# Reading a nanobody interface on an ArsR/SmtB regulator

The nanobody studied here covers a mixed surface on a metalloregulator ArsR/SmtB family transcription factor from Ostreibacterium oceani. That surface includes a helix rich in alanine and other aliphatic residues, a loop bearing a tyrosine and two acids, and a strand region where aromatic and polar side chains mingle. Every structure and binding effect described below comes from computational prediction rather than experiment.

Target sequence: MNKIMNKMSQQFKALSDLSRLRIIAALCTYDELCACHLSELLGFANATITRHMALLIAADWVRRNKQGRWVYYRLNTDNPLVQALQPTLIQTFQSDATCQADTTRLAAIIVASAADQKLCKLSTH

Starting nanobody: QVQLQESGGGLVQAGGSLRLSCAASGSVTINYVMGWYRQAPGKQREFVAISYRDATDYAGSVKGRFTISRDNAKNTVYLQMNSLEPEDTAVYYCNVERREDDYWGQGTQVTVSA

Here is the predicted structure of the unmutated complex.
């Protein structure tokens, strides 16, 4: 099995989970999100979100970025497979009722956390 | 670099209305949170309203009286203030933020007379 096929298999397996698909859908709509936004959206503890993000990062779907004390996640648009699939994924997610509700709820989550100024300032050590 | 210019403040009688505007120069996108804060003499700056995409939130003291709106094409945020009360007297500041990017205007005075 060559490296290209093994990596591609890993990349598709990373999307074989409904929670990770919702995370990818959220990142297709929002430029970047922190773990606390995703935790609130999905109803998971931050540790559970961190584990899902680690799987997506290992599969080159997501990049983690730290700016000062803030940790953010975004789609890894430098990866050729991510670039190629993103338009199709966006189109598919936009027609899905759960993804539409997630998009609306994320905006409210972000607004509430910005009013508090501290809710989503996470340092991941 | 982002610069913010507030306008629309002034003196108004209790029960009156004012509309504040804040125009942002520079690279402000839909991913920035835009909002209004206010500071009365001798008090700390307090949250008034914020807008992000289609979501808004308000301080409890202004809900139902103030409305925030946003024109992303003009990079401008508005605050419609109705049923003004003397306790709304303050300098109102526009705020634009994303991550550690945190920009404030110079403020516009709102004075509500009894």
């Amino acid at each position: 099995m060559n490296k290209i096929m093994n990596k591609m298999s890993q990349q598709f397996k990373a999307l074989s989970d409904l929670s990770r698909l919702r995370i990818i859908a959220a990142l297709c709509t929002y430029d970047e999100l922190c773990a606390c936004h995703l935790s609130e959206l999905l109803g998971f503890a931050n540790a559970t979100i961190t584990r899902h993000m680690a799987l997506l990062i290992a599969a080159d779907w997501v990049r983690r970025n730290k700016q000062g004390r803030w940790v953010y996640y975004r789609l890894n648009t430098d990866n050729p497979l991510v670039q190629a699939l993103q338009p199709t994924l966006i189109q598919t997610f936009q027609s899905d009722a759960t993804c539409q509700a997630d998009t609306t709820r994320l905006a409210a989550i972000i607004v509430a956390s910005a009013a508090d100024q501290k809710l989503c300032k996470l340092s991941t050590h | 670099q982002v610069q913010l210019q507030e306008s629309g403040g002034g003196l108004v009688q209790a029960g009156g209305s004012l509309r504040l505007s804040c125009a942002a120069s520079g690279s402000v996108t839909i991913n920035y949170v835009m909002g209004w804060y206010r500071q009365a003499p001798g008090k700390q700056r307090e949250f008034v309203a914020i807008s992000y995409r289609d979501a808004t939130d308000y301080a409890g003291s202004v809900k139902g009286r103030f409305t925030i709106s946003r024109d992303n094409a003009k990079n401008t945020v508005y605050l419609q203030m109705n049923s003004l009360e003397p306790e709304d007297t303050a300098v109102y500041y526009c705020n634009v933020e994303r991550r550690e990017d945190d920009y404030w205007g110079q403020g516009t005075q709102v004075t509500v007379s009894a």

Numbering runs sequentially along each chain and follows no antibody scheme. Initially, binder V33, F47 and much of CDR2 lie against the target helix from A107 to A115. Binder R53 meets the acidic loop at target Y30, while CDR3 reaches both that loop and the strand region around target W70. Each trial modifies the best design so far and is judged against it.

## The helix face and its neighboring loop

Trial 1, V33F+D57N, is predicted to be beneficial. In CDR1, valine touches only target A114, whereas phenylalanine also reaches I110, plausibly burying more nonpolar surface. In CDR2, position 57 loses its charge and shifts its contact from target V111 to A115. Their separate contributions are unknown, and both mutations are carried forward.

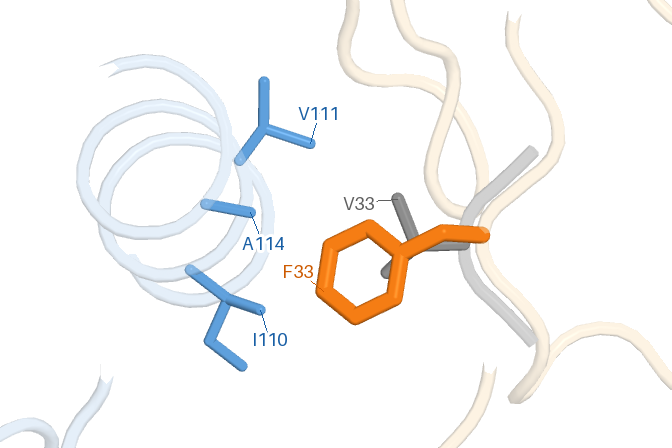
V33F beside target I110, V111 and A114, with the old side chain gray, the new one orange and target residues blue. Here and below, any dashes link polar atoms that lie close in one sampled model; some don't hold up in repeat predictions, and the text doesn't count them.

With R53Y+N57Y+E97R, trial 2 gives a better predicted binder. Position 53 stays against target Y30 but trades a hydrogen bond to the target backbone at T29 for one at D31. The ring of binder Y57 spreads across target V111, A112 and A115, where asparagine meets only A115. In CDR3, R97 replaces a glutamate with no stable partner and hydrogen bonds to the backbone of target A114. Elsewhere, binder R99 gains a hydrogen bond to target Y72, and binder Y52 leaves target A107. Any of the three mutations could contribute, and all are kept.

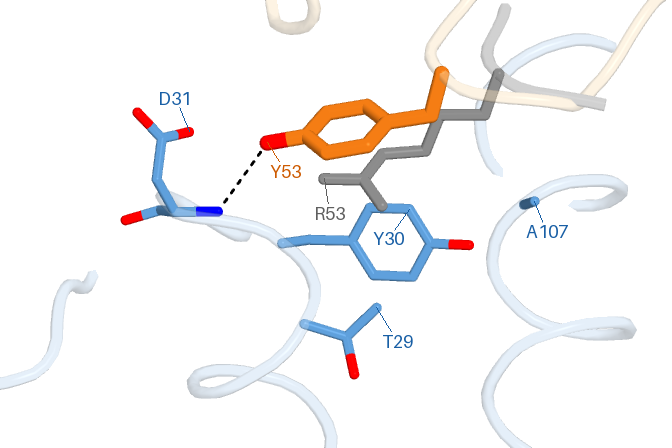
R53Y with target T29, Y30, D31 and A107.

In trial 3, Y53F alone is predicted to be deleterious. Phenylalanine still rests on target Y30, but the hydrogen bond to the D31 backbone disappears. Since the side chains differ only by a hydroxyl, this is good reason to think that the bond matters. Y53 stays.

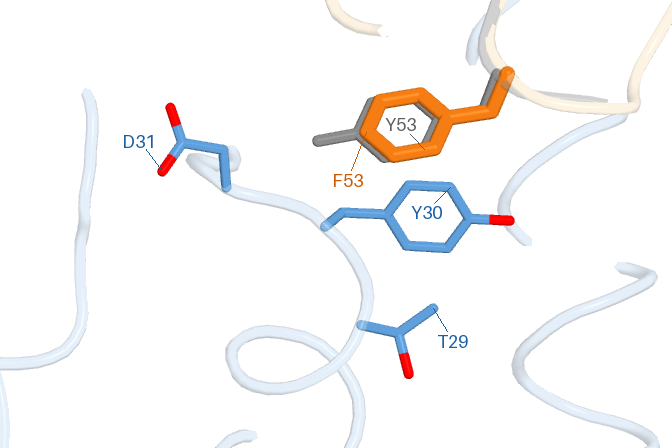
Y53F next to target T29, Y30 and D31.

The variant in trial 4, Y53H+Y57H+R99Y, is expected to be a weaker binder. H53 touches target Y30 without bonding to D31, while H57 preserves all three helix contacts. Y99 lies against target W70 and Y72 but gives up arginine's salt bridge to E32 and hydrogen bonds to Q67 and Y72. The missing polar contacts may explain the decline, though no single mutation can be blamed. The set is discarded.

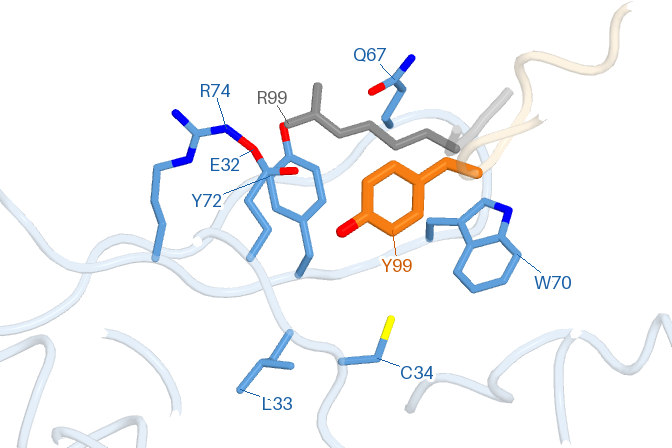
R99Y among target residues including E32, Q67, W70, Y72 and R74.

Trial 5 makes Y53I and yields a poorer predicted binder, so tyrosine remains. Isoleucine keeps contact with target Y30, but its side chain cannot bond to the D31 backbone. Binder R99 also loses its hydrogen bond to target Y72. As with phenylalanine, nonpolar contact seems to do only part of tyrosine's job.

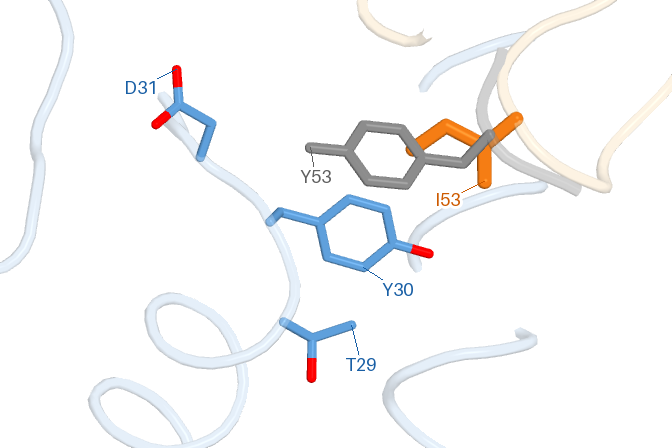
Y53I alongside target T29, Y30 and D31.

## Along the helix and out to CDR3

F33W+Y52L+R99P, in trial 6, is predicted to be strongly deleterious and is dropped. Beforehand, binder F33 and Y52 together cover target Y30, I110, V111 and A114, and binder R99 bonds to target E32, Q67 and Y72. The variant cannot be placed reliably on the target, so its contacts are unknown. Tryptophan might crowd the helix, leucine might leave a gap, or proline might distort CDR3, but these remain conjectures.

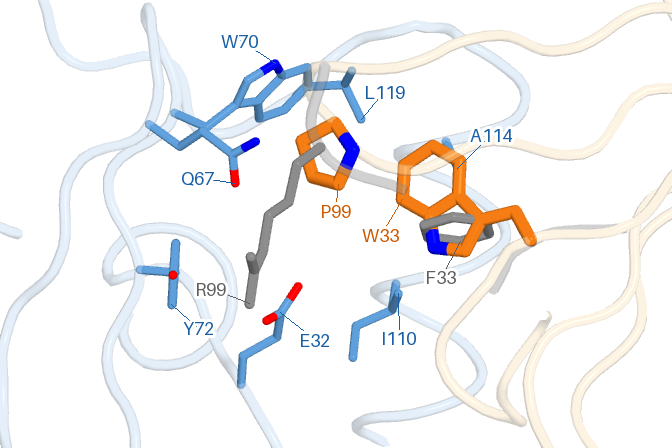
R99P and F33W, overlaid on the earlier design's pose, with target residues including E32, W70, Y72, I110 and A114.

Trial 7 combines Y52A+R97F, and the result is expected to be a much weaker binder. Alanine removes the ring that spans target Y30, I110 and V111, and phenylalanine cannot reproduce arginine's hydrogen bond to the target A114 backbone. With no trustworthy model of the bound variant, the damage cannot be traced to either change. Neither is retained.

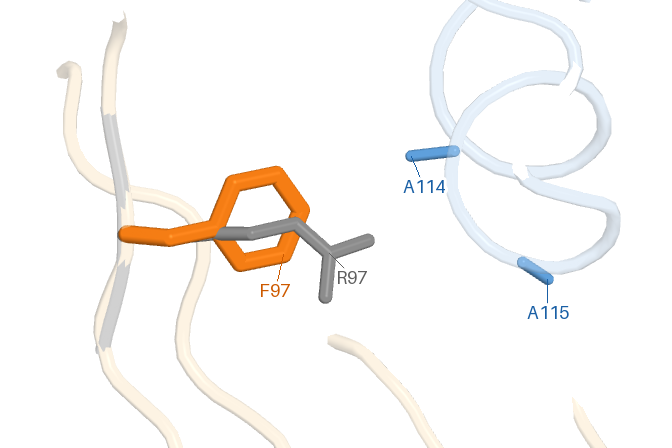
R97F near target A114 and A115, with the variant superimposed on the earlier design's pose.

In trial 8, I50Q+Y57N produces a far poorer predicted binder and is set aside. Binder I50 sits against target V111 and A114, whereas glutamine only grazes the helix. N57 keeps target V111 but loses A112 and A115. Both mutations bring polar amides to a face whose side chains offer no hydrogen bonds, which probably compounds the loss of packing.

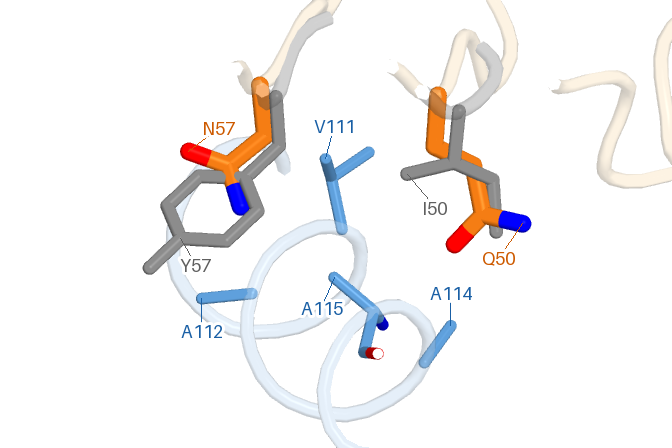
Y57N and I50Q facing target V111, A112, A114 and A115.

The lone mutation of trial 9, Y57V, is predicted to be deleterious. Valine is hydrophobic, yet it reaches only V111 of tyrosine's three target partners. Breadth therefore appears to count here, and Y57 is retained.

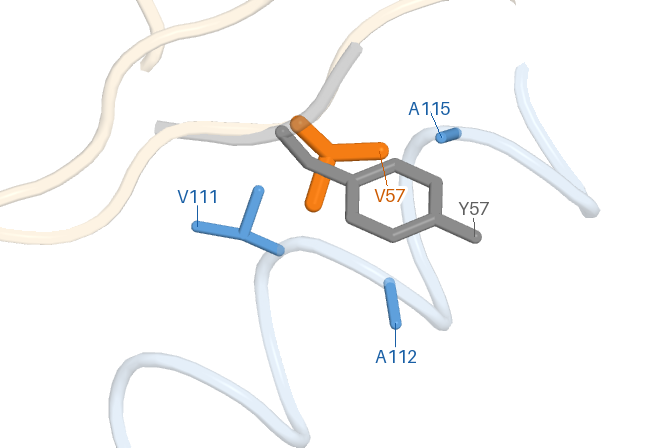
Y57V against target V111, A112 and A115.

## Around the acidic loop and the strands

Trial 10, T29S+I30R+Y53R, gives a poorer predicted binder. Binder position 29 has no lasting contact in either form, and R30, replacing an isoleucine that also has none, merely brushes target T29. R53 remains on target Y30 but moves its hydrogen bond from the backbone of D31 back to that of T29. CDR3 also loses some contacts with target Q67, W70 and Y72. Losing Y53 is a plausible cause given the single substitutions there, although the other changes are not tested separately. None is kept.

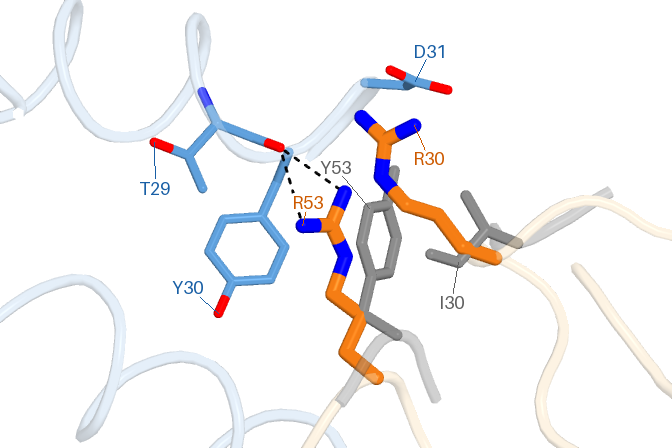
Y53R and I30R around target T29, Y30 and D31.

The A55W design of trial 11 is expected to be a weaker binder. This CDR2 alanine fits against target A107 and V111. Tryptophan keeps A107, adds T104 and hydrogen bonds to target Y30, but lets go of V111. Farther off, binder E100 gains a salt bridge to target R69, while binder R99 loses its bond to target Y72. The contacts do not clearly explain the result, though the large ring may disturb the overall fit. Alanine stays.

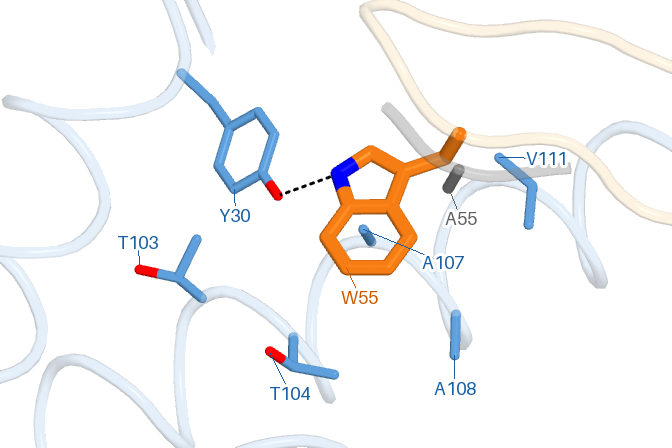
A55W with target residues including Y30, T104, A107 and V111.

Trial 12 introduces R99L, which is predicted to be beneficial. Arginine forms a salt bridge with target E32 and hydrogen bonds with Q67 and Y72, but it also lies near the positive target R74. Leucine nestles against target Q67, W70 and Y72, and its backbone hydrogen bonds to W70. Nonpolar packing, the backbone bond and relief from repulsion apparently outweigh arginine's polar bonds and a lost contact between binder N31 and target D31. A salt bridge has to be judged together with its surroundings. L99 joins the best design so far.

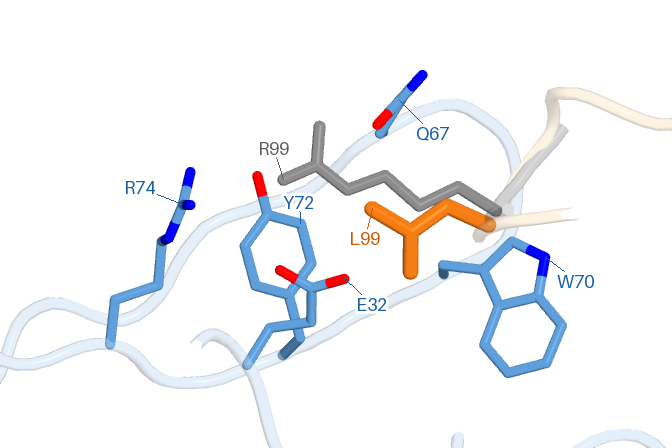
R99L amid target E32, Q67, W70, Y72 and R74.

F33L+Y53D makes the design in trial 13 a poorer predicted binder. L33 keeps target A114 but exchanges I110 for V111, and binder Y52 shifts from target V111 to A107. D53 touches and hydrogen bonds to target Y30, yet loses the bond to the D31 backbone. It also brings negative charge toward an acidic loop, which is probably unfavorable. The pair is not carried forward.

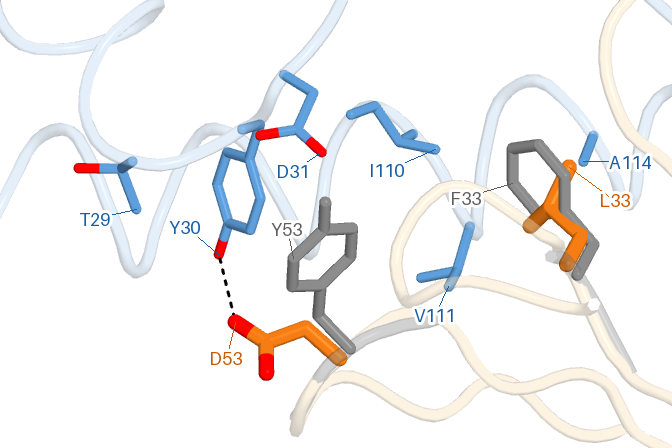
F33L and Y53D with target T29, Y30, D31, I110, V111 and A114.

## The polar rim at CDR1 and CDR3

In trial 14, D102E is predicted to be neutral. Neither acid at this CDR3 position holds a persistent contact with the target, so an extra methylene with the same charge has little to alter. The best design so far keeps D102.

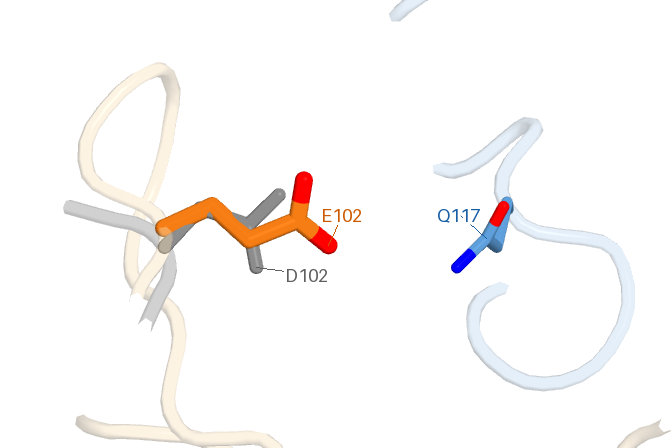
D102E and target Q117.

Trial 15 brings together T29N+I30R+D102E, and this design is expected to be a stronger binder. Where isoleucine has no steady partner, R30 forms a salt bridge with target D31. Nearby, binder N31 gains contact with target D31 and E32, and binder Y53 adds another hydrogen bond to D31. Binder position 29 remains unengaged, and E102 only skims target Q117. R30 looks the likeliest contributor, but it is not isolated, and it makes no such bridge among the different neighbors of trial 10. All three mutations are adopted.

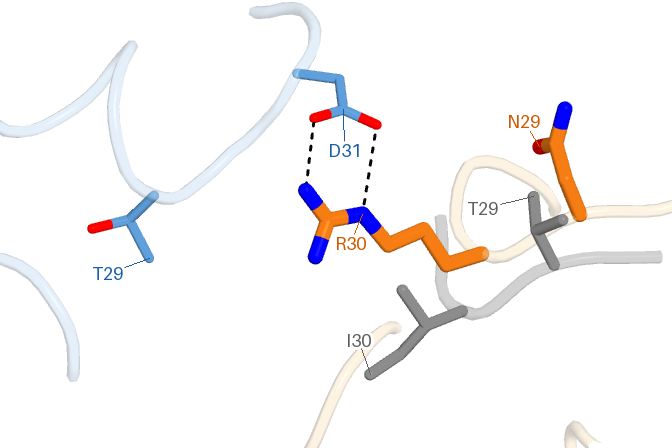
Binder mutations I30R and T29N with target T29 and D31.

Y53K+E100T, tested in trial 16, is predicted to be severely deleterious. It removes the tyrosine that engages target Y30 and D31, along with a glutamate that lies on target Q67, G68 and W70 and bonds to the R69 backbone. Threonine may be too short to do the same, but no dependable bound arrangement emerges to show what replaces these contacts. Both mutations are rejected.

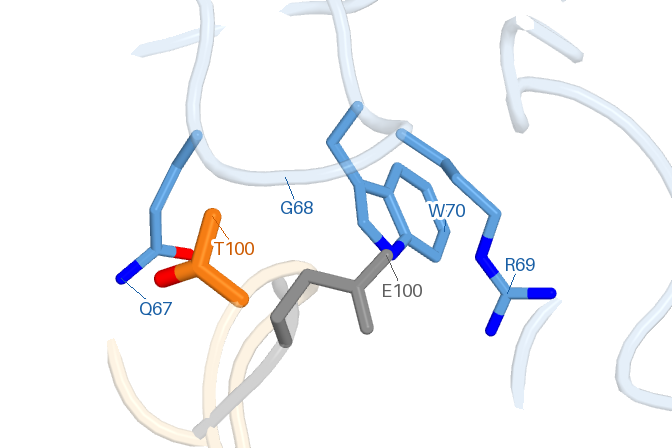
E100T placed on the earlier design's pose, with target Q67, G68, R69 and W70.

Trial 17, R30K+R98L, results in a much poorer predicted binder and is not kept. Although still positive, K30 does not hold the salt bridge to target D31. L98 scarcely meets target E32, with which arginine forms another bridge. Binder N31 switches its hydrogen bond from target D31 to E32, binder Y53 loses one bond to D31, and binder E100 loses its backbone bond to target Q67. Like R99, binder R98 lies near target R74, but here leucine finds no aromatic packing in return. Losing both bridges is a reasonable explanation, with each one's share unknown.

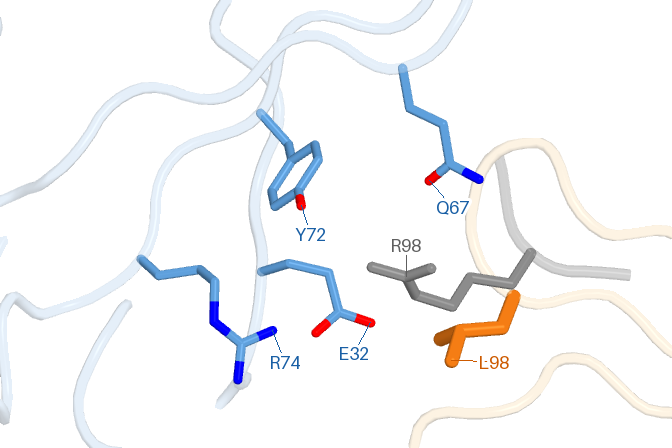
R98L near target E32, Q67, Y72 and R74.

## The whole interface

The best design overall comes from trial 15. It carries T29N+I30R+V33F+R53Y+D57Y+E97R+R99L+D102E, has a confidently modelled interface, and is expected to be a much stronger binder than the starting nanobody.

Final sequence: QVQLQESGGGLVQAGGSLRLSCAASGSVNRNYFMGWYRQAPGKQREFVAISYYDATYYAGSVKGRFTISRDNAKNTVYLQMNSLEPEDTAVYYCNVRRLEDEYWGQGTQVTVSA

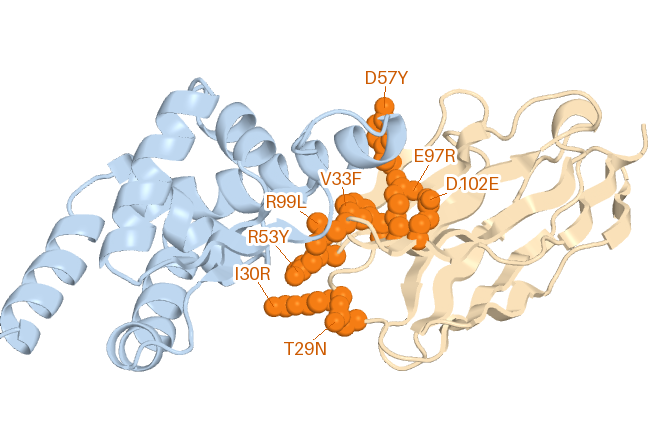
The final complex, with the target pale blue, the binder pale orange and side chains that differ from the start shown as orange spheres.

Against the target helix, the predictions favor broad nonpolar coverage from binder F33, F47, I50, Y52 and Y57, with a small residue at 55 and R97 bonding to the target backbone. Single substitutions support a broad side chain at 57 and alanine over tryptophan at 55. The other preferences rest on contacts or combined mutations.

At the acidic loop, they favor tyrosine at binder position 53, supplying both a ring and a hydroxyl, and arginines at 30 and 98 to pair with target D31 and E32. On the strands, they favor leucine at binder position 99 against target W70 and Y72, with binder E100 retained along the adjoining turn.

The changes to avoid, by these predictions, are replacing Y53, putting shorter or amide side chains in place of the large helix contacts, adding a bulky ring at 55, and stripping away both salt bridges to the acidic loop.